The target was a CARDB domain-containing protein, with the sequence: MSIFRLDAVEYGRIDARYIQSVDLTITNTGGEAFDVLIHGYYPHGVYYVGLVHAAAGATVTVPDITNQNLTFSLLLVTNINYTYSTQITVHAKNQGQLVAVFSNSDFYAIE

The starting nanobody, numbered sequentially along its chain, was: QVQLQESGGGLVQAGGSLRLSCAASGYTYSIFFMGWYRQAPGKEREFVAAIDRGSITMYADSVKGRFTISRDNAKNTVYLQMNSLKPEDTAVYYCAAIRVEPDGLGEYWGQGTQVTVSS

Computed backbone of the complex, before any changes:
């Protein structure tokens, strides 16, 4: 299982005050299909759960995960033992306007 | 801190079944995932199955359709039902838990239970 975590905190490097919602895109750049379990959580509870399947070479988008401008984390968990084929893009939006784009380098990842 | 105790391993013939259990104790209320990994001699530890707090399951492709993970929330216990066992399923099976902490993720591991599948 590989794990990817992105944190947004108020006044942080990724500043949650300007993030109302996110579009999450996962691209499988490898030859092995995998699943991704997606959690959005506040400090005190889970506000989003989703499960997607990424076929080899596929791109999957989960639009409009609402974070409500509050401190949040995204936790992405795969059923593969490595990270190199999982390309992640996060489009952060506020009032329908794109305010930031995050990628793999913005996530903490472990195998 | 979280403590994990596996049980249910043993010797079984190819095509047979086993059921593993993992009981969690200690500070368990923020566990996001519980699951199973396995390690065969000379190989790296590999993911087998996981279940989240909402009972959504994930499986390694090599076990899909043969293994089923489930949980009993009242007992803080997860189960791995292993059917249609093959010699290549022979490994030490480890229970693992992922707890969300303010500063990161807590990973907790059981001691392991041996599963041996004879041909």
């Amino acid at each position: 299982m590989s794990i990817f975590r992105l944190d947004a905190v108020e006044y942080g490097r990724i500043d949650a005050r300007y993030i109302q919602s996110v579009d999450l895109t996962i691209t499988n750049t490898g030859g092995e299909a995998f699943d991704v379990l997606i959690h959005g959580y506040y400090p005190h509870g889970v506000y989003y759960v989703g499960l997607v399947h990424a076929a080899a070479g596929a791109t999957v988008t989960v639009p409009d995960i609402t974070n409500q401008n509050l401190t949040f984390s995204l936790l992405l968990v795969t059923n593969i033992n490595y990270t190199y084929s999982t390309q992640i893009t996060v489009h952060a939006k506020n009032q329908g306007q794109l305010v930031a784009v995050f990628s793999n380098s913005d996530f903490y990842a472990i195998e | 801190q979280v403590q994990l105790q596996e049980s249910g391993g043993g010797l079984v013939q190819a095509g047979g079944s086993l059921r593993l259990s993992c009981a969690a104790s200690g500070y368990t209320y923020s566990i996001f995932f519980m699951g199973w990994y396995r390690q065969a001699p000379g190989k790296e530890r590999e993911f087998v199955a996981a279940i989240d707090r909402g009972s959504i399951t994930m499986y390694a492709d090599s076990v899909k359709g043969r293994f089923t993970i489930s949980r009993d929330n009242a007992k803080n216990t997860v189960y791995l039902q292993m059917n249609s066992l093959k010699p290549e399923d022979t490994a030490v099976y480890y229970c693992a838990a992922i707890r969300v902490e303010p500063d990161g993720l807590g990973e907790y591991w059981g001691q392991g239970t041996q599963v041996t599948v004879s041909s």

All structures and outcomes described here were predicted by computation, and none was measured.

The first design combined the binder mutations Asp52Gly and Tyr59Ala, both in CDR2. Asp52 had rested against target Leu37 and His39 and hydrogen-bonded to the histidine, while the backbone of Tyr59 had bonded to target Asn79. The result was predicted to be a far looser binder than the running best, the starting nanobody. It could not be placed reliably on the target. Losing the bond to His39 may have contributed, but the two mutations were not separated.

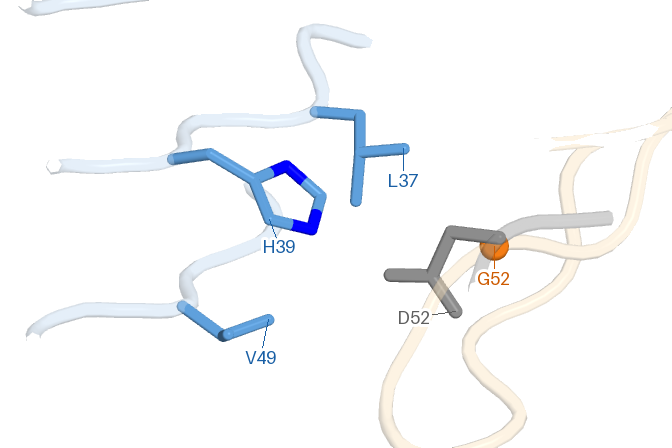
Asp52Gly is shown with the old side chain in gray, the new residue in orange, and target Leu37, His39 and Val49 in blue. Dashes in these pictures mark polar contacts in a single prediction; the description keeps to bonds found in a majority of the models.

Tyr59Leu alone replaced the residue whose backbone bonded to target Asn79. It appeared to leave predicted affinity about where it was, and was not kept. Leu59 made the same bond, and binder Pro102 gained a backbone hydrogen bond to target Arg5. A contact made through the main chain probably had little need of the tyrosine ring.

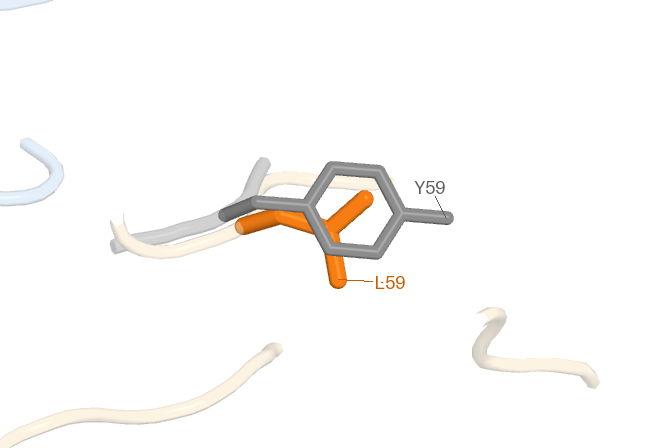
Tyr59Leu is shown in close-up.

Asp52Leu put a nonpolar side chain of similar size in place of the aspartate that met target Leu37 and His39. In the predictions, this design fell far short of the running best, and no dependable binding mode emerged. Leucine offers bulk but no side-chain hydrogen bond, which suggested that filling the space beside His39 was not enough.

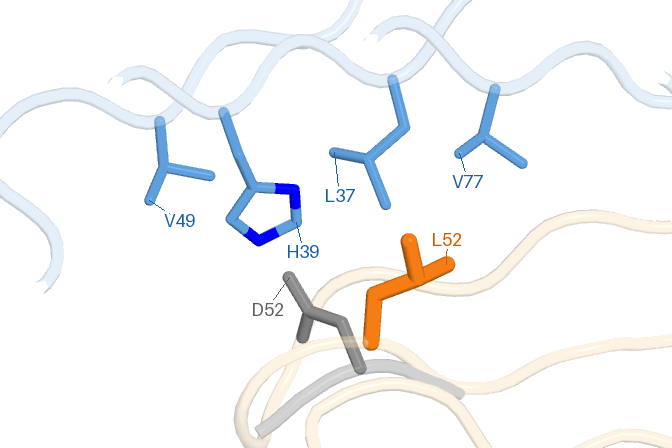
Asp52Leu is laid onto the earlier design's pose, beside target Leu37, His39, Val49 and Val77.

Asp52Asn was paired with Ile56Asp, changing both the partner of target His39 and a CDR2 isoleucine that lay on target Leu37 and Val49. The pair was computed to be strongly affinity-reducing, and the geometry of the complex was uncertain. Asparagine can still hydrogen-bond but lacks the charge, while Asp56 would bring a charge to a hydrophobic patch. Either change could have been responsible.

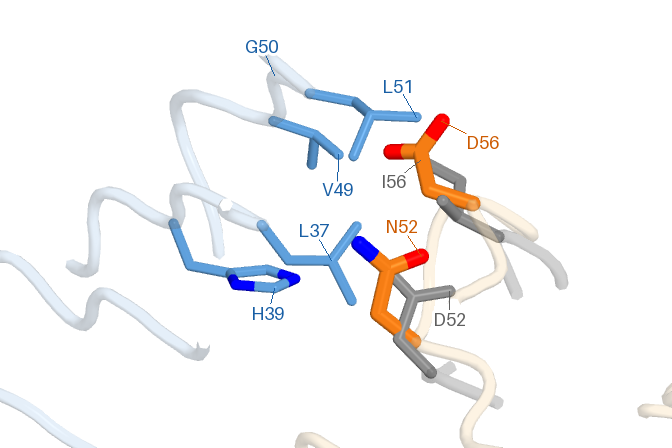
Asp52Asn and Ile56Asp appear with target Leu37, His39, Val49, Gly50 and Leu51.

Thr57Ile altered a CDR2 residue that only grazed target Leu51. With this mutation present, the binder's hold was expected to loosen greatly. No trustworthy complex was obtained, and the marginal contact of Thr57 did not explain so large an effect.

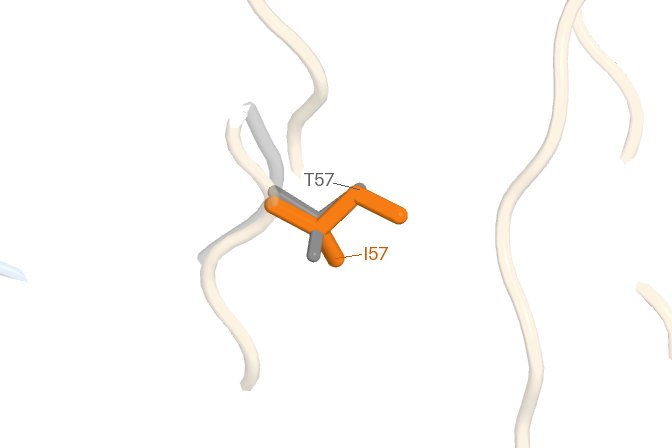
The site of Thr57Ile is shown.

Phe32Tyr added a hydroxyl to a CDR1 ring that sat against target Tyr41 and Leu75. The variant was predicted to associate less readily than the running best. Its contacts could not be assigned with confidence, but a polar group may have been poorly accommodated in this largely hydrophobic site.

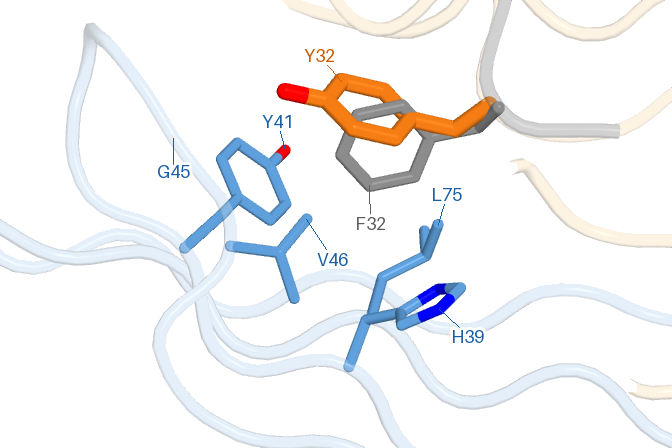
Phe32Tyr is drawn with target His39, Tyr41, Gly45, Val46 and Leu75.

Phe32Leu and Asp52Arg together replaced the ring beside target Tyr41 and Leu75 and the carboxylate bonded to target His39. The resulting nanobody was modelled as a much weaker binder than the running best, with no well-defined position on the target. The loss of aromatic packing and the arrival of a long, positive side chain near His39 were both plausible causes.

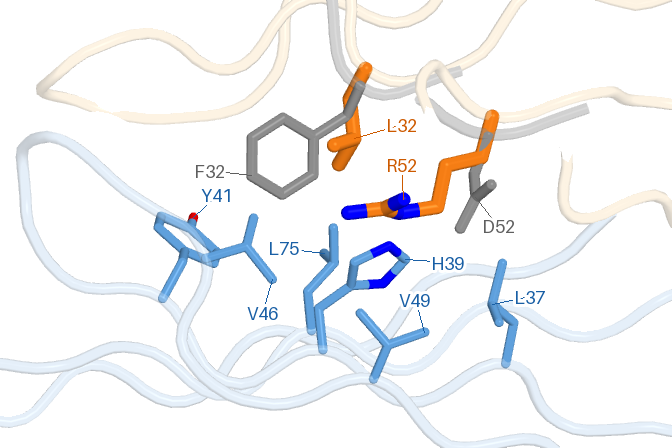
Asp52Arg and Phe32Leu appear with target Leu37, His39, Tyr41, Val46, Val49 and Leu75.

Phe32Ile exchanged the same ring, next to target Tyr41 and Leu75, for a branched aliphatic side chain. This seemed to leave computed affinity far lower, and the bound arrangement was unresolved. Because isoleucine is also hydrophobic, the site probably depended on the reach and flat face of phenylalanine.

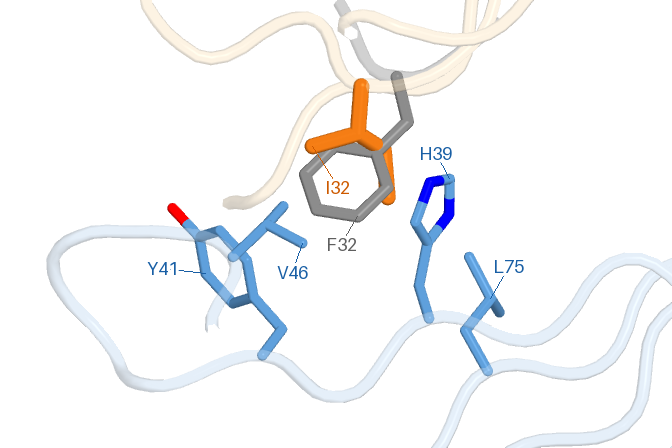
Phe32Ile is shown beside target His39, Tyr41, Val46 and Leu75.

Met58Leu changed a CDR2 residue that stretched across target Asp35, Leu37, Val77, Thr78 and Asn79. The design was predicted to outperform the running best by a wide margin, and the mutation was carried forward. Leu58 retained Val77, Thr78 and Asn79 but no longer reached Asp35 or Leu37. A larger footprint was therefore not the explanation. The shorter, less flexible leucine may have fitted more snugly or lost less freedom on binding.

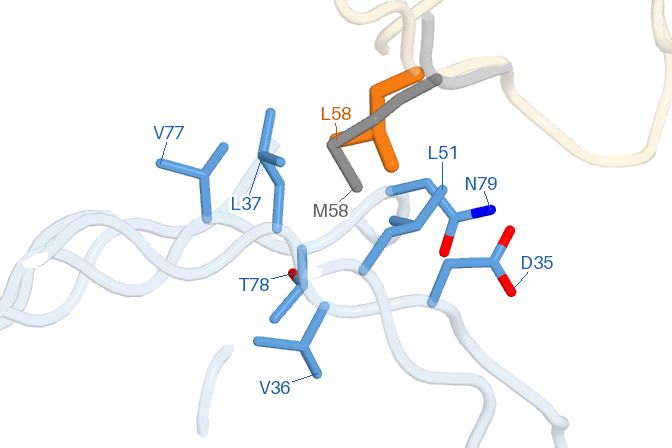
Met58Leu is drawn among target Asp35, Val36, Leu37, Leu51, Val77, Thr78 and Asn79.

On the Leu58 background, Gly104Asp gave a side chain to a CDR3 residue whose backbone bonded to target Arg5. The mutation was roughly affinity-neutral in the predictions and was not retained. The backbone bond persisted, and binder Ile98 gained a contact with target Met1. No salt bridge appeared between the new carboxylate and Arg5, which may be why the charge added little.

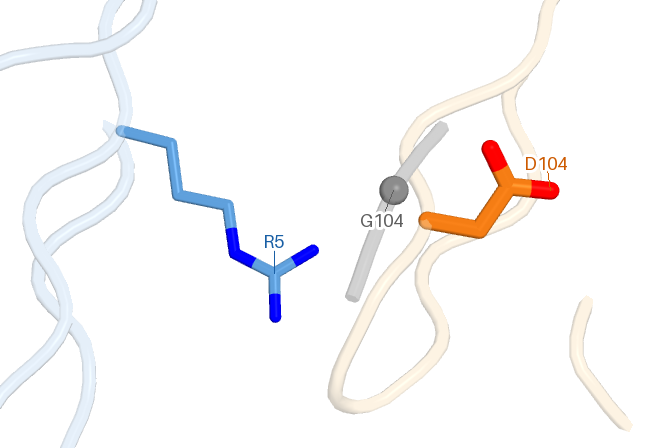
Gly104Asp is shown with target Arg5.

Leu58Phe and Val100Met enlarged the leucine lying on target Val77, Thr78 and Asn79 and a CDR3 valine that touched target Tyr41. With both in place, the modelled grip on the target weakened sharply, and no reliable complex was found. Crowding was a reasonable inference, although it could have arisen at either position.

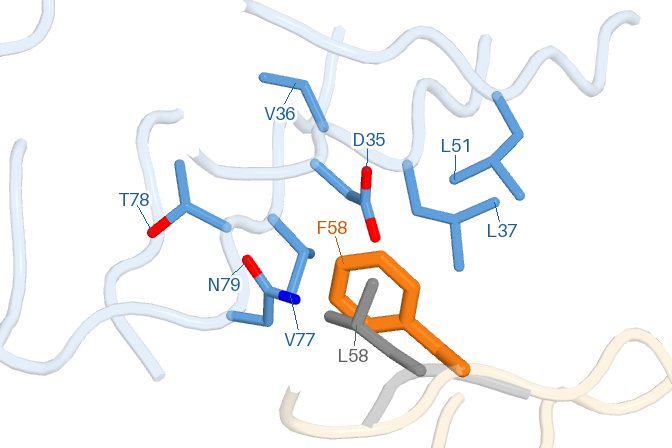
Leu58Phe appears among target Asp35, Val36, Leu37, Leu51, Val77, Thr78 and Asn79.

Ile56Thr was combined with Gly106Asp. In the running best, Ile56 touched target Leu37, while Gly106 in CDR3 had no consistent partner on the target. The variant was expected to associate more readily than the running best, and both mutations were kept. Thr56 contacted target Leu37 and Val49, whereas Asp106 still made no stable contact. The smaller threonine, which retains a methyl group, may have suited this patch, or Asp106 may have acted indirectly through its loop. Neither could be credited alone.

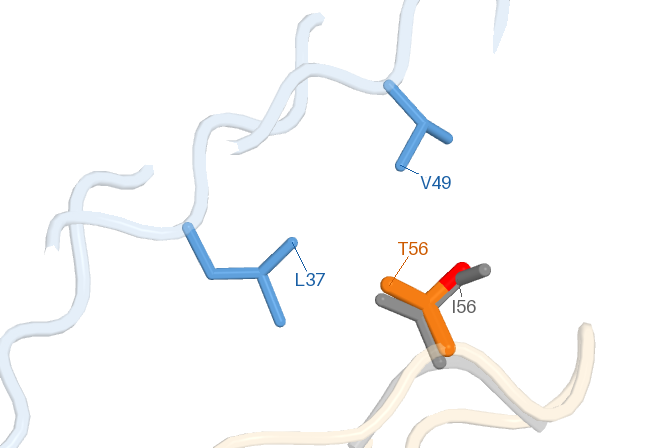
Ile56Thr is drawn with target Leu37 and Val49.

Tyr59Leu was then applied to the updated running best, in which the Tyr59 backbone still bonded to target Asn79. The product was predicted to be about as tight a binder as the running best, so tyrosine stayed. Leu59 preserved the bond, again consistent with a contact that relied on the main chain.

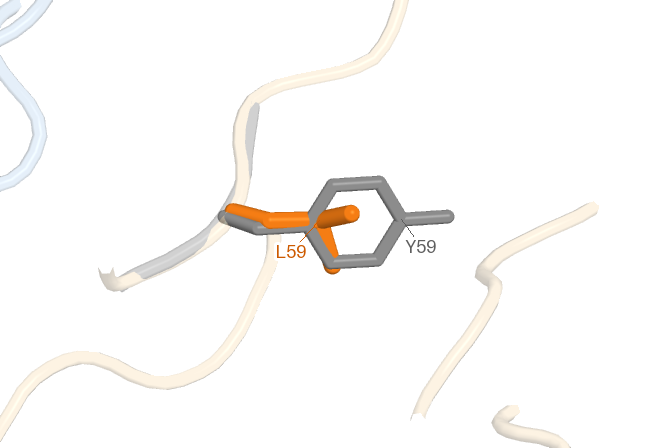
The site of Tyr59Leu is shown in close-up.

Phe33Gly removed a CDR1 side chain that spanned target Met1, Leu37, His39 and Val77. It left predicted affinity much lower, and the binder had no settled orientation on the target. Deleting the ring probably opened a cavity in the interface, and glycine may also have made the loop more flexible.

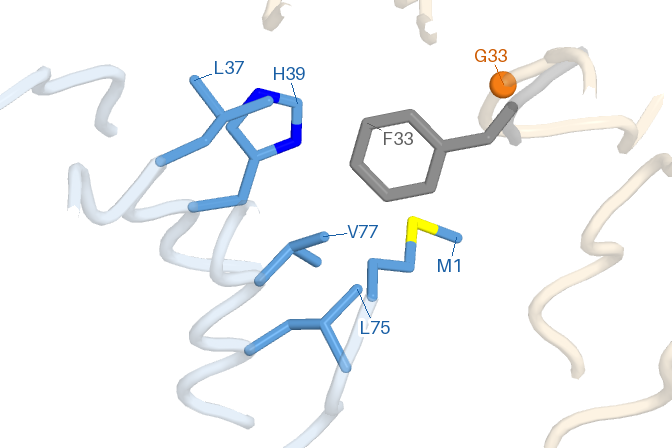
Phe33Gly appears with target Met1, Leu37, His39, Leu75 and Val77.

Thr56Leu and Leu105Trp were made together. Thr56 had rested on target Leu37 and Val49, and Leu105 in CDR3 on target Ile3 and Ile110. The design was computed to underperform the running best by a large margin. Both positions nevertheless kept their partners, Trp105 also reached target Arg5 and Tyr108, and binder Phe33 gained target Leu75. These contacts did not account for the loss, though either larger side chain might have strained the fit.

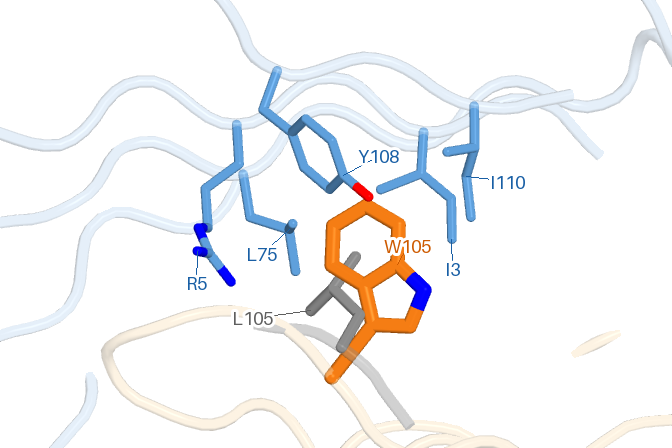
Leu105Trp is shown beside target Ile3, Arg5, Leu75, Tyr108 and Ile110.

Leu105Ile moved the branch point of the side chain that met target Ile3 and Ile110. The mutation was predicted to be affinity-enhancing and entered the running best. Ile105 stayed against both target isoleucines and also touched target Arg5. Since size and hydrophobicity scarcely changed, the gain probably came from a better match in shape.

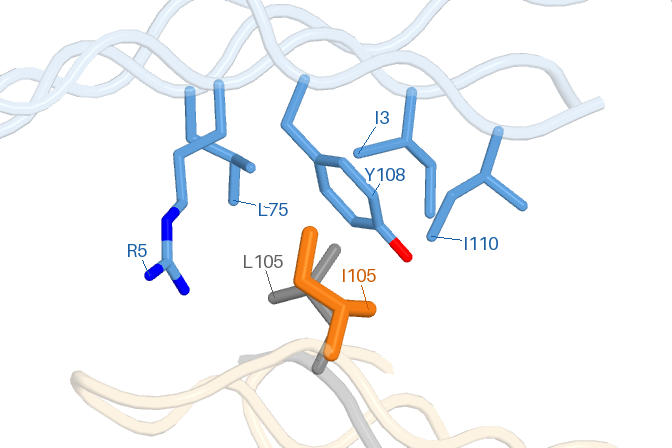
Leu105Ile is shown beside target Ile3, Arg5, Leu75, Tyr108 and Ile110.

Phe32Pro replaced the CDR1 ring that by then contacted target His39, Tyr41 and Leu75. With proline present, the binder's hold was expected to slacken greatly, and the running best stood. Pro32 kept only Tyr41. Elsewhere, binder Phe33 traded target Met1 for Leu75, binder Ile105 lost target Ile3, binder Leu58 gained target Asp35, and binder Asp61 approached the like-charged target Glu32. Proline was probably too short to replace the ring, and its constrained backbone may have shifted the wider interface.

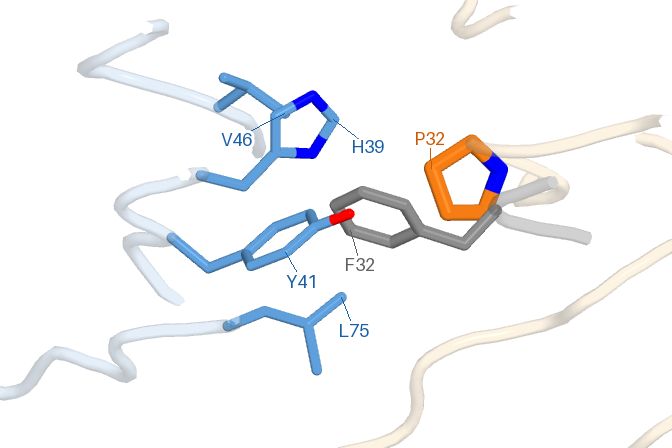
Phe32Pro is drawn with target His39, Tyr41, Val46 and Leu75.

The best design overall carried Ile56Thr, Met58Leu, Leu105Ile and Gly106Asp. It was predicted to bind far better than the starting nanobody, and its interface was modelled with confidence.

Its sequence was: QVQLQESGGGLVQAGGSLRLSCAASGYTYSIFFMGWYRQAPGKEREFVAAIDRGSTTLYADSVKGRFTISRDNAKNTVYLQMNSLKPEDTAVYYCAAIRVEPDGIDEYWGQGTQVTVSS

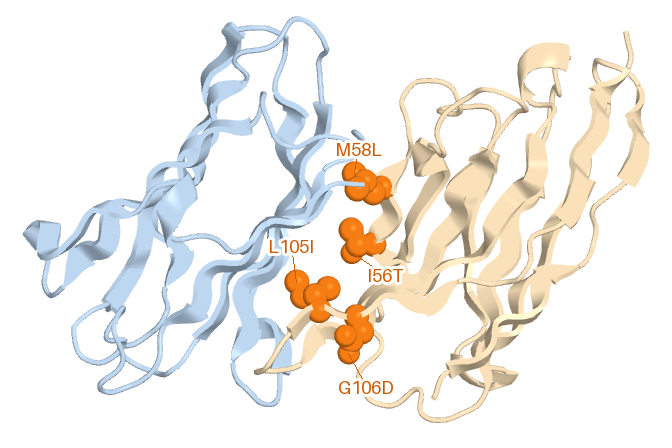
The whole final complex is shown with the target in pale blue, the binder in pale orange, and the side chains that differ from the start as orange spheres.

Taken together, the predictions favored a binder that covered the target's largely hydrophobic strands with closely fitting side chains. In CDR1, this meant phenylalanine at position 32, against target His39, Tyr41 and Leu75, and at position 33, against target Met1, Leu37, His39 and Val77. In CDR2, it meant Asp52 bonded to target His39 and Leu58 on target Val77, Thr78 and Asn79. A compact Thr56 lay on target Leu37 and Val49, although it was only favored in company with Asp106. In CDR3, isoleucine was preferred at position 105, against target Ile3, Arg5 and Ile110.

Around this core, the binder's backbone bonded to target Asn79 from position 59 and to target Arg5 from positions 101, 102 and 104, and both Leu59 and Asp104 were tolerated. Framework residues also took part but were never varied: binder Tyr37 and Phe47 met target Met1, and binder Lys64 formed a salt bridge with target Asp35.

The predictions disfavored every tested replacement of binder Phe32, Phe33 or Asp52, as well as isoleucine at position 57. Designs with bulkier residues at positions 56, 58, 100 or 105, or a charge at 56, also fared poorly, although those mutations were only examined in pairs. Fit appeared to matter more to predicted affinity than added bulk or a wider spread of contacts.